The starting design is a nanobody modelled against acyl-CoA-binding protein, with its CDR3 lying across the target's helices and its CDR2 against a neighbouring loop.

Target sequence: MSDQSAFERARAESQSLPSKPDNMTLLKLYSLYKQGSEGDVTAERPGGFDFVGAAKYDAWAALKGKPQAEAQGEYVALVEQLKGG

Starting nanobody: QVQLVETGGGSVQAGDSLTLSCAASERLASFLSLGWYRQVPGKEREPVAALDVIDGRTNYADSVEGRFTISRDNAKNTMYLRMSSLKPEDTAVYYCAAIRLPNAFSDTRYWGQGTQVTVSS

Co-folded model of the target and the binder:
Amino acid sequence: MSDQSAFERARAESQSLPSKPDNMTLLKLYSLYKQGSEGDVTAERPGGFDFVGAAKYDAWAALKGKPQAEAQGEYVALVEQLKGG
Amino acid sequence: QVQLVETGGGSVQAGDSLTLSCAASERLASFLSLGWYRQVPGKEREPVAALDVIDGRTNYADSVEGRFTISRDNAKNTMYLRMSSLKPEDTAVYYCAAIRLPNAFSDTRYWGQGTQVTVSS
């Protein structure tokens, strides 16, 4: 079993960080959370004028093949780092 | 707090060119997407052009492809819409827009007040 309670606790804590992370860090938080909770992305990349959705997709797709437990651990570590901020 | 201010609208003849400007109150790099929309009275606001801040990719509505160009000047915190070969169908209020992430799981879109473009035949 993954350490689901630490992962879920980090998700909640990520919403009350001492300062707002920059865009690239926010995309990293998004992608690690998605990889940790759902594994590899399976939907298609958004097109048209949805560049924000495409950026989120690209960040998640870059983690393809990363085990869920590893992504969860990296997510928790990143949130802990940002809490020191 | 984010403010977007459009300038450059006006009345022109078919075939003319105009350049719209949109000054942002914050660095353009703080957004993920920049764009232009337009609205004709009684219709929904529609996308015209968009720019991906990270990789510089652009997209255009079919009706303006080849005639309009979105661009930016990061030093001036300003995005632009260069409109050439204008047609009466391009008559609308033009709005600039920018999107940023307040956190990893949501996004916020900001709009300017709009600038009128009128193209006479």

Numbering is sequential along each chain, not an antibody scheme. In CDR3, Phe105 nestles against target Arg11, Tyr30 and Tyr33, while Leu101 covers target Leu26 and Leu27. Pro47, Ala50, Asp52 and Asn59 gather around target Phe49 and Phe51, and Leu32 and Ile99 meet target Val52. All structures and binding effects here are computed and would need experiments to confirm them. Each variant is compared with the best design so far, the reference.

Lysine in place of Ile99, glutamine in place of Leu101 and arginine in place of Ser106 are together predicted to be harmful. Gln101 only grazes target Leu26 and Leu27 and loses the backbone hydrogen bond to target Lys20, while Arg106 finds no lasting partner. A polar group probably covers those leucines poorly.

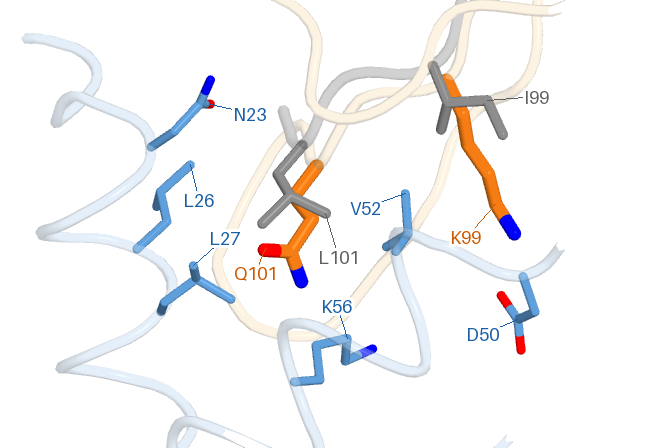
Gln101 and Lys99 near target Leu26, Leu27 and Val52, with old side chains gray, new ones orange and target residues blue. In every panel, a dashed line is a polar contact in that particular model; some don't hold up in repeat predictions, and the text doesn't count them.

With phenylalanine in place of Leu51, tyrosine in place of Asn59 and methionine in place of Asp107, predicted affinity falls. Tyr59 reaches both target Phe49 and Phe51 but gives up the hydrogen bond to the backbone of target Gly48, which may matter more. Met107 meets target Val52, and the new phenylalanine makes no stable contact.

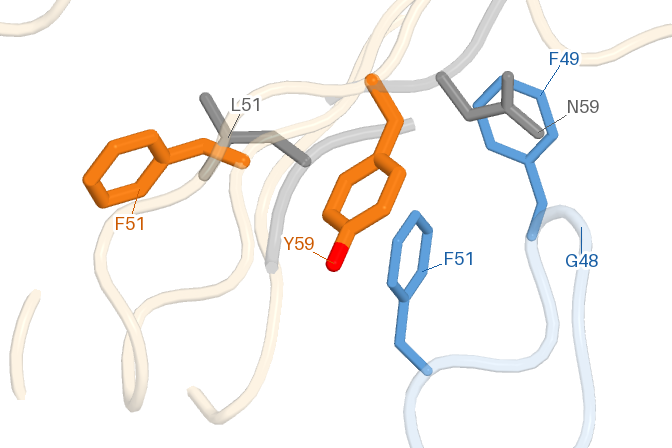
Tyr59 and binder Phe51, with target Gly48, Phe49 and Phe51.

A variant with phenylalanine in place of Asp52, valine in place of Thr58 and phenylalanine in place of Ala104 scores below the reference. Phe52 adds contact with target Ala55, but Phe104 trades target Leu26 and Leu29 for Tyr33 and Tyr75. The ring may be too large for the alanine's niche.

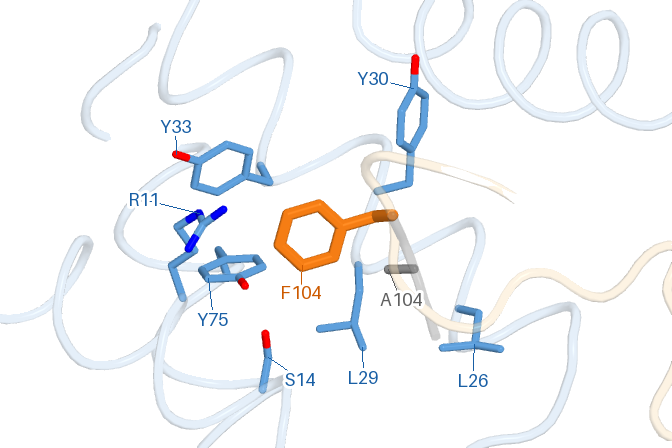
Phe104 among target Leu26, Leu29, Tyr30, Tyr33 and Tyr75.

Isoleucine in place of both Leu32 and Leu101, with leucine in place of Asp107, is expected to give a weaker binder. Ile32 loses target Asn23, and Ile101 loses target Leu27 and the bond to Lys20. Both remain hydrophobic, so branching closer to the backbone may be the difficulty.

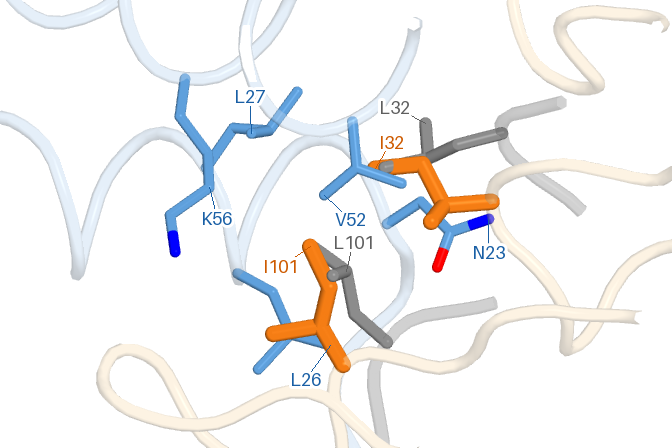
Ile101 and Ile32 near target Asn23, Leu26, Leu27 and Val52.

Glycine in place of Ser33 and asparagine in place of Ser106 are predicted to diminish binding. Neither serine does more than brush the target. Binder Asp52 loses target Phe51, but Arg57 gains a salt bridge to target Asp58, so the contacts offer no clear explanation.

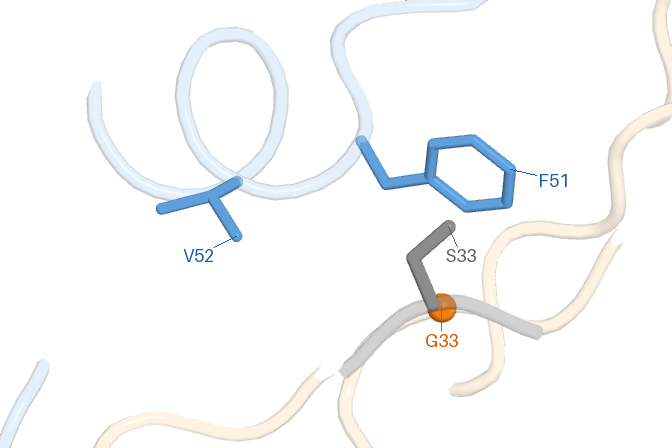
Gly33 beside target Phe51 and Val52.

With methionine in place of Phe31, isoleucine in place of Leu101 and tyrosine in place of Phe105, the design scores below the reference. Met31 gains a backbone hydrogen bond to target Asn23. Tyr105 hydrogen-bonds to target Ser14 and Tyr75 but leaves Tyr30, and Ile101 repeats its earlier losses. The new bonds apparently do not repay the lost packing.

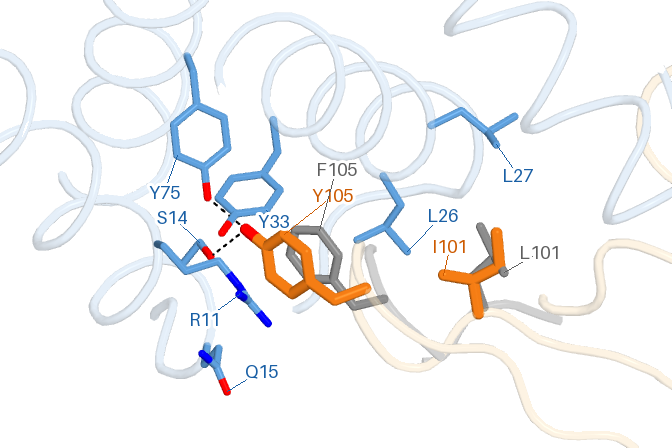
Tyr105 and Ile101 with target Ser14, Leu26, Tyr33 and Tyr75.

Methionine in place of Leu32 and glutamate in place of Arg100 are predicted to boost binding. The flexible methionine keeps target Asn23 and Val52 and adds Leu27. Arg100 offers only a like charge to target Lys20, whereas Glu100 forms a salt bridge. Either change could be responsible, and both enter the reference.

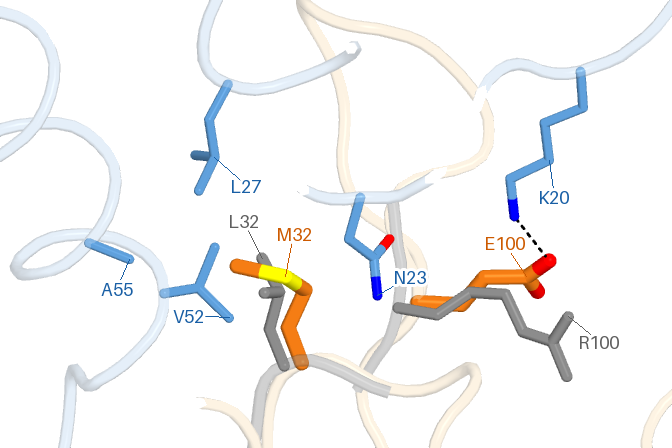
Met32 and Glu100 with target Lys20, Asn23, Leu27 and Val52.

With serine in place of Asp52, aspartate in place of Ile99 and proline in place of Asn103, predicted affinity rises. Ser52 and Asp99 retain target Phe51 and Val52, respectively. Pro103 rests on target Leu26 and bonds through its backbone to Arg11, perhaps also stiffening CDR3. Leu101 loses its bond to target Lys20, and Ala104 leaves target Leu26 and Leu29, suggesting that the loop resettles. These changes carry forward.

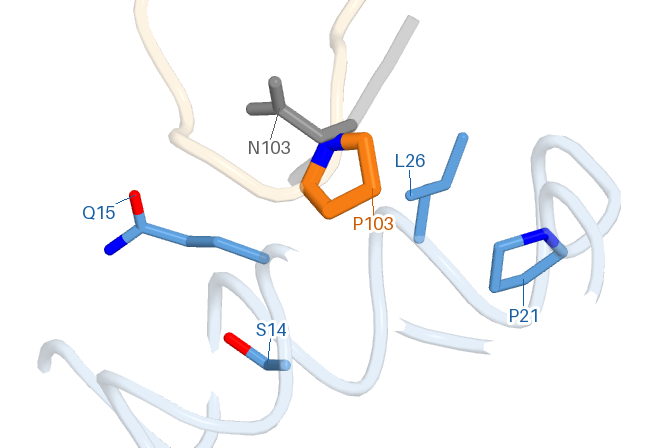
Pro103 near target Ser14, Gln15, Pro21 and Leu26.

Histidine in place of Met32, tyrosine in place of Glu100 and threonine in place of Phe105 are predicted to be very harmful. The complex cannot be modelled reliably, so the new contacts are unknown. The changes remove the methionine, the charge paired with target Lys20, and the ring lodged against target Arg11, Leu29, Tyr30 and Tyr33.

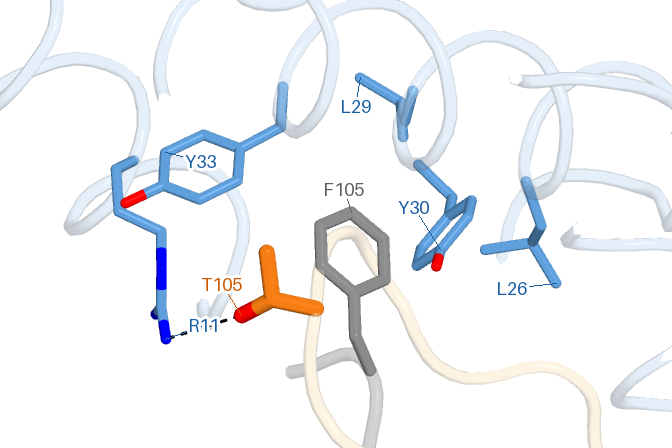
The change to Thr105, with target Arg11, Leu29, Tyr30 and Tyr33.

Methionine in place of Ser33, isoleucine in place of Ser52 and histidine in place of Phe105 are expected to make a much weaker binder. Again no trustworthy arrangement emerges. Histidine is smaller and more polar than phenylalanine and may fill its site badly, though the other changes could also crowd target Phe51.

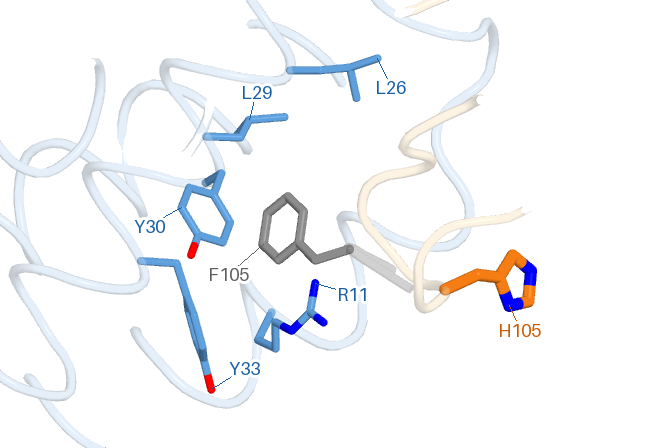
His105 by target Leu29, Tyr30 and Tyr33, with the variant laid onto the earlier design's pose.

A variant with phenylalanine in place of Ser33 and leucine in place of Thr58 scores far below the reference. Phe33 gains contact with target Phe51, Val52 and Ala55, while Leu58 makes none that lasts. However, Ser52 and Arg57 lose target Phe51, and Asn59 loses its bond to target Gly48. The added bulk plausibly displaces CDR2.

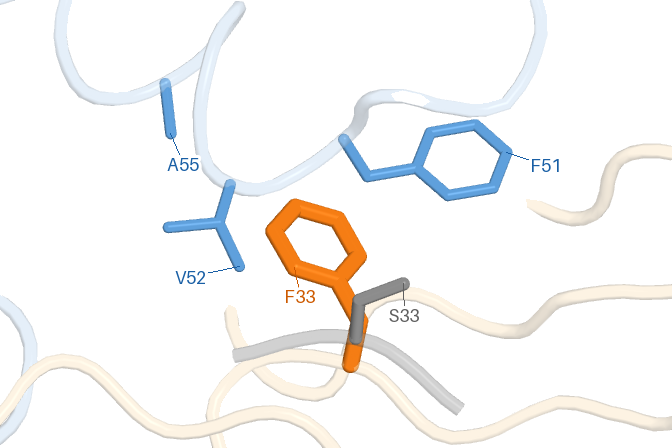
Phe33 against target Phe51, Val52 and Ala55.

Phenylalanine in place of Arg57, leucine in place of Asn59 and tryptophan in place of Glu100 are predicted to diminish binding. Arg57's like-charge encounter with target Arg45 disappears, but Phe57 hardly reaches target Phe51. Leu59 cannot hydrogen-bond to target Gly48, and Trp100 merely leans on target Lys20, whose salt bridge passes to binder Glu26.

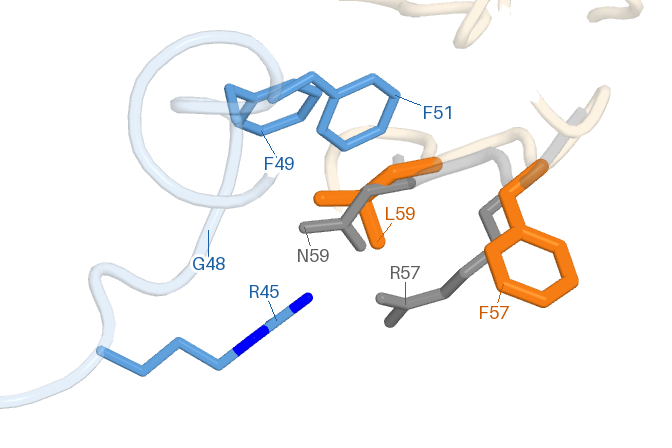
Leu59 and Phe57 with target Arg45, Gly48, Phe49 and Phe51.

With proline in place of Leu101, tyrosine in place of Phe105 and arginine in place of Asp107, predicted affinity falls sharply. Tyr105 leaves the phenylalanine's site and touches only target Gln15. Arg107 forfeits the salt bridge that Asp107 makes to target Lys56 in this reference, and Pro101 also loses that lysine. Much of CDR3's grip seems to go.

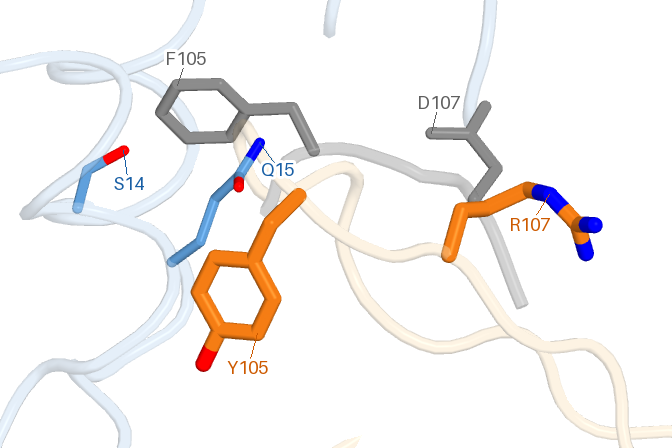
Tyr105 and Arg107 with target Ser14 and Gln15, the old binder laid onto the new pose.

Threonine in place of Ser52, valine in place of Ile54 and arginine in place of Ala104 are predicted to be strongly harmful. Thr52 keeps target Phe51, but the shorter Val54 loses target Asn23. Arg104 brings positive charge near target Arg11, and the backbone bonds to it from positions 103 and 104 vanish, possibly through repulsion or crowding.

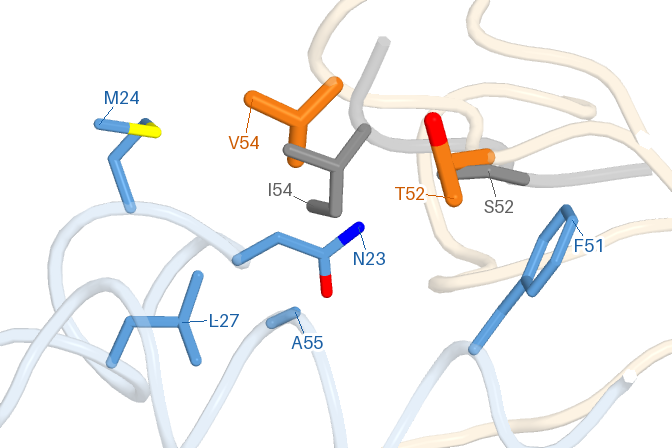
Val54 and Thr52 near target Asn23, Met24 and Phe51.

Serine in place of Ala29, serine in place of Ala104 and proline in place of Asp107 are expected to give a stronger binder. The serines preserve backbone bonds to target Asn23 and Arg11, respectively. Pro107 exchanges the salt bridge to target Lys56 for contact with Val52, while Phe105's backbone picks up that lysine. Proline may help set the loop's shape. This becomes the reference.

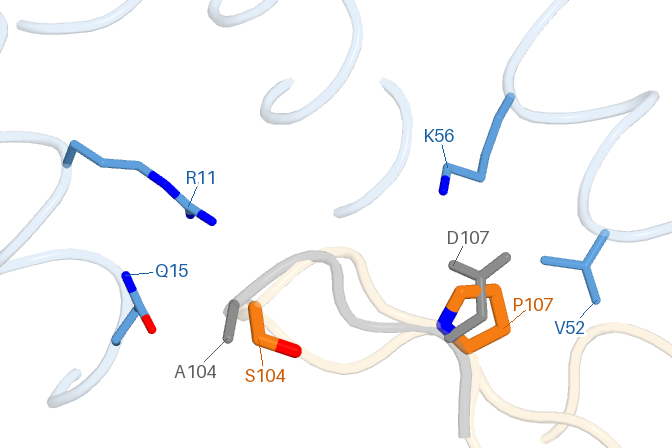
Ser104 and Pro107 with target Arg11, Gln15, Val52 and Lys56.

With glutamine in place of Ile54, leucine in place of Asn59 and tryptophan in place of Ser104, predicted affinity drops steeply. Gln54 largely surrenders the isoleucine's hold on target Asn23, Met24 and Leu27. Leu59 again lacks the bond to target Gly48, and Trp104 touches target Gln15 but loses the bond to Arg11.

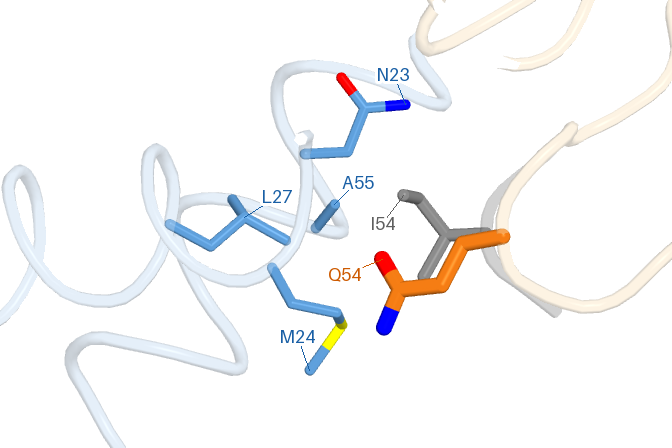
Gln54 beside target Asn23, Met24 and Leu27.

The best design overall carries Ser29, Met32, Ser52, Asp99, Glu100, Pro103, Ser104 and Pro107. It scores far above the start, with a confidently predicted interface.

Final nanobody: QVQLVETGGGSVQAGDSLTLSCAASERLSSFMSLGWYRQVPGKEREPVAALSVIDGRTNYADSVEGRFTISRDNAKNTMYLRMSSLKPEDTAVYYCAADELPPSFSPTRYWGQGTQVTVSS

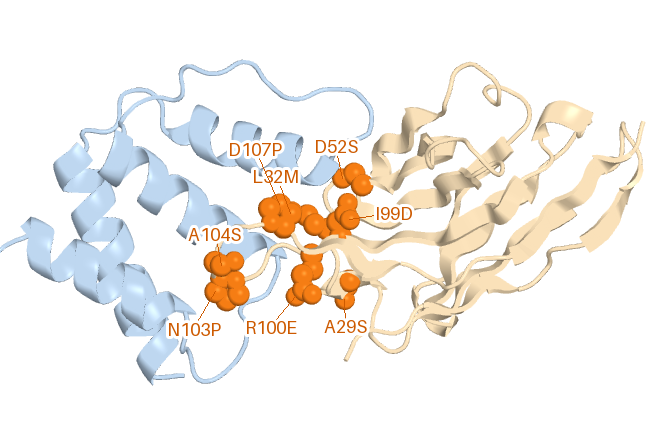
The whole final complex, with the target pale blue, the binder pale orange and side chains that differ from the start as orange spheres.

Because changes always come in groups, each position's preference is an inference. In CDR3, the predictions favor phenylalanine at 105 against target Arg11, Leu29, Tyr30 and Tyr33, a small residue at 104 whose backbone can reach Arg11, and prolines at 103 and 107. They also favor glutamate at 100 opposite target Lys20, and leucine at 101.

Elsewhere, they favor methionine at 32 and isoleucine at 54 over target Asn23 and Leu27, small side chains at 33 and 52 beside target Phe51, and asparagine at 59 to bond with the backbone of target Gly48. They disfavor bulk at 33 and 104, polar replacements at 54, 101 and 105, added positive charge near target Arg11 or Lys56, and trading Asn59's hydrogen bond for more hydrophobic contact.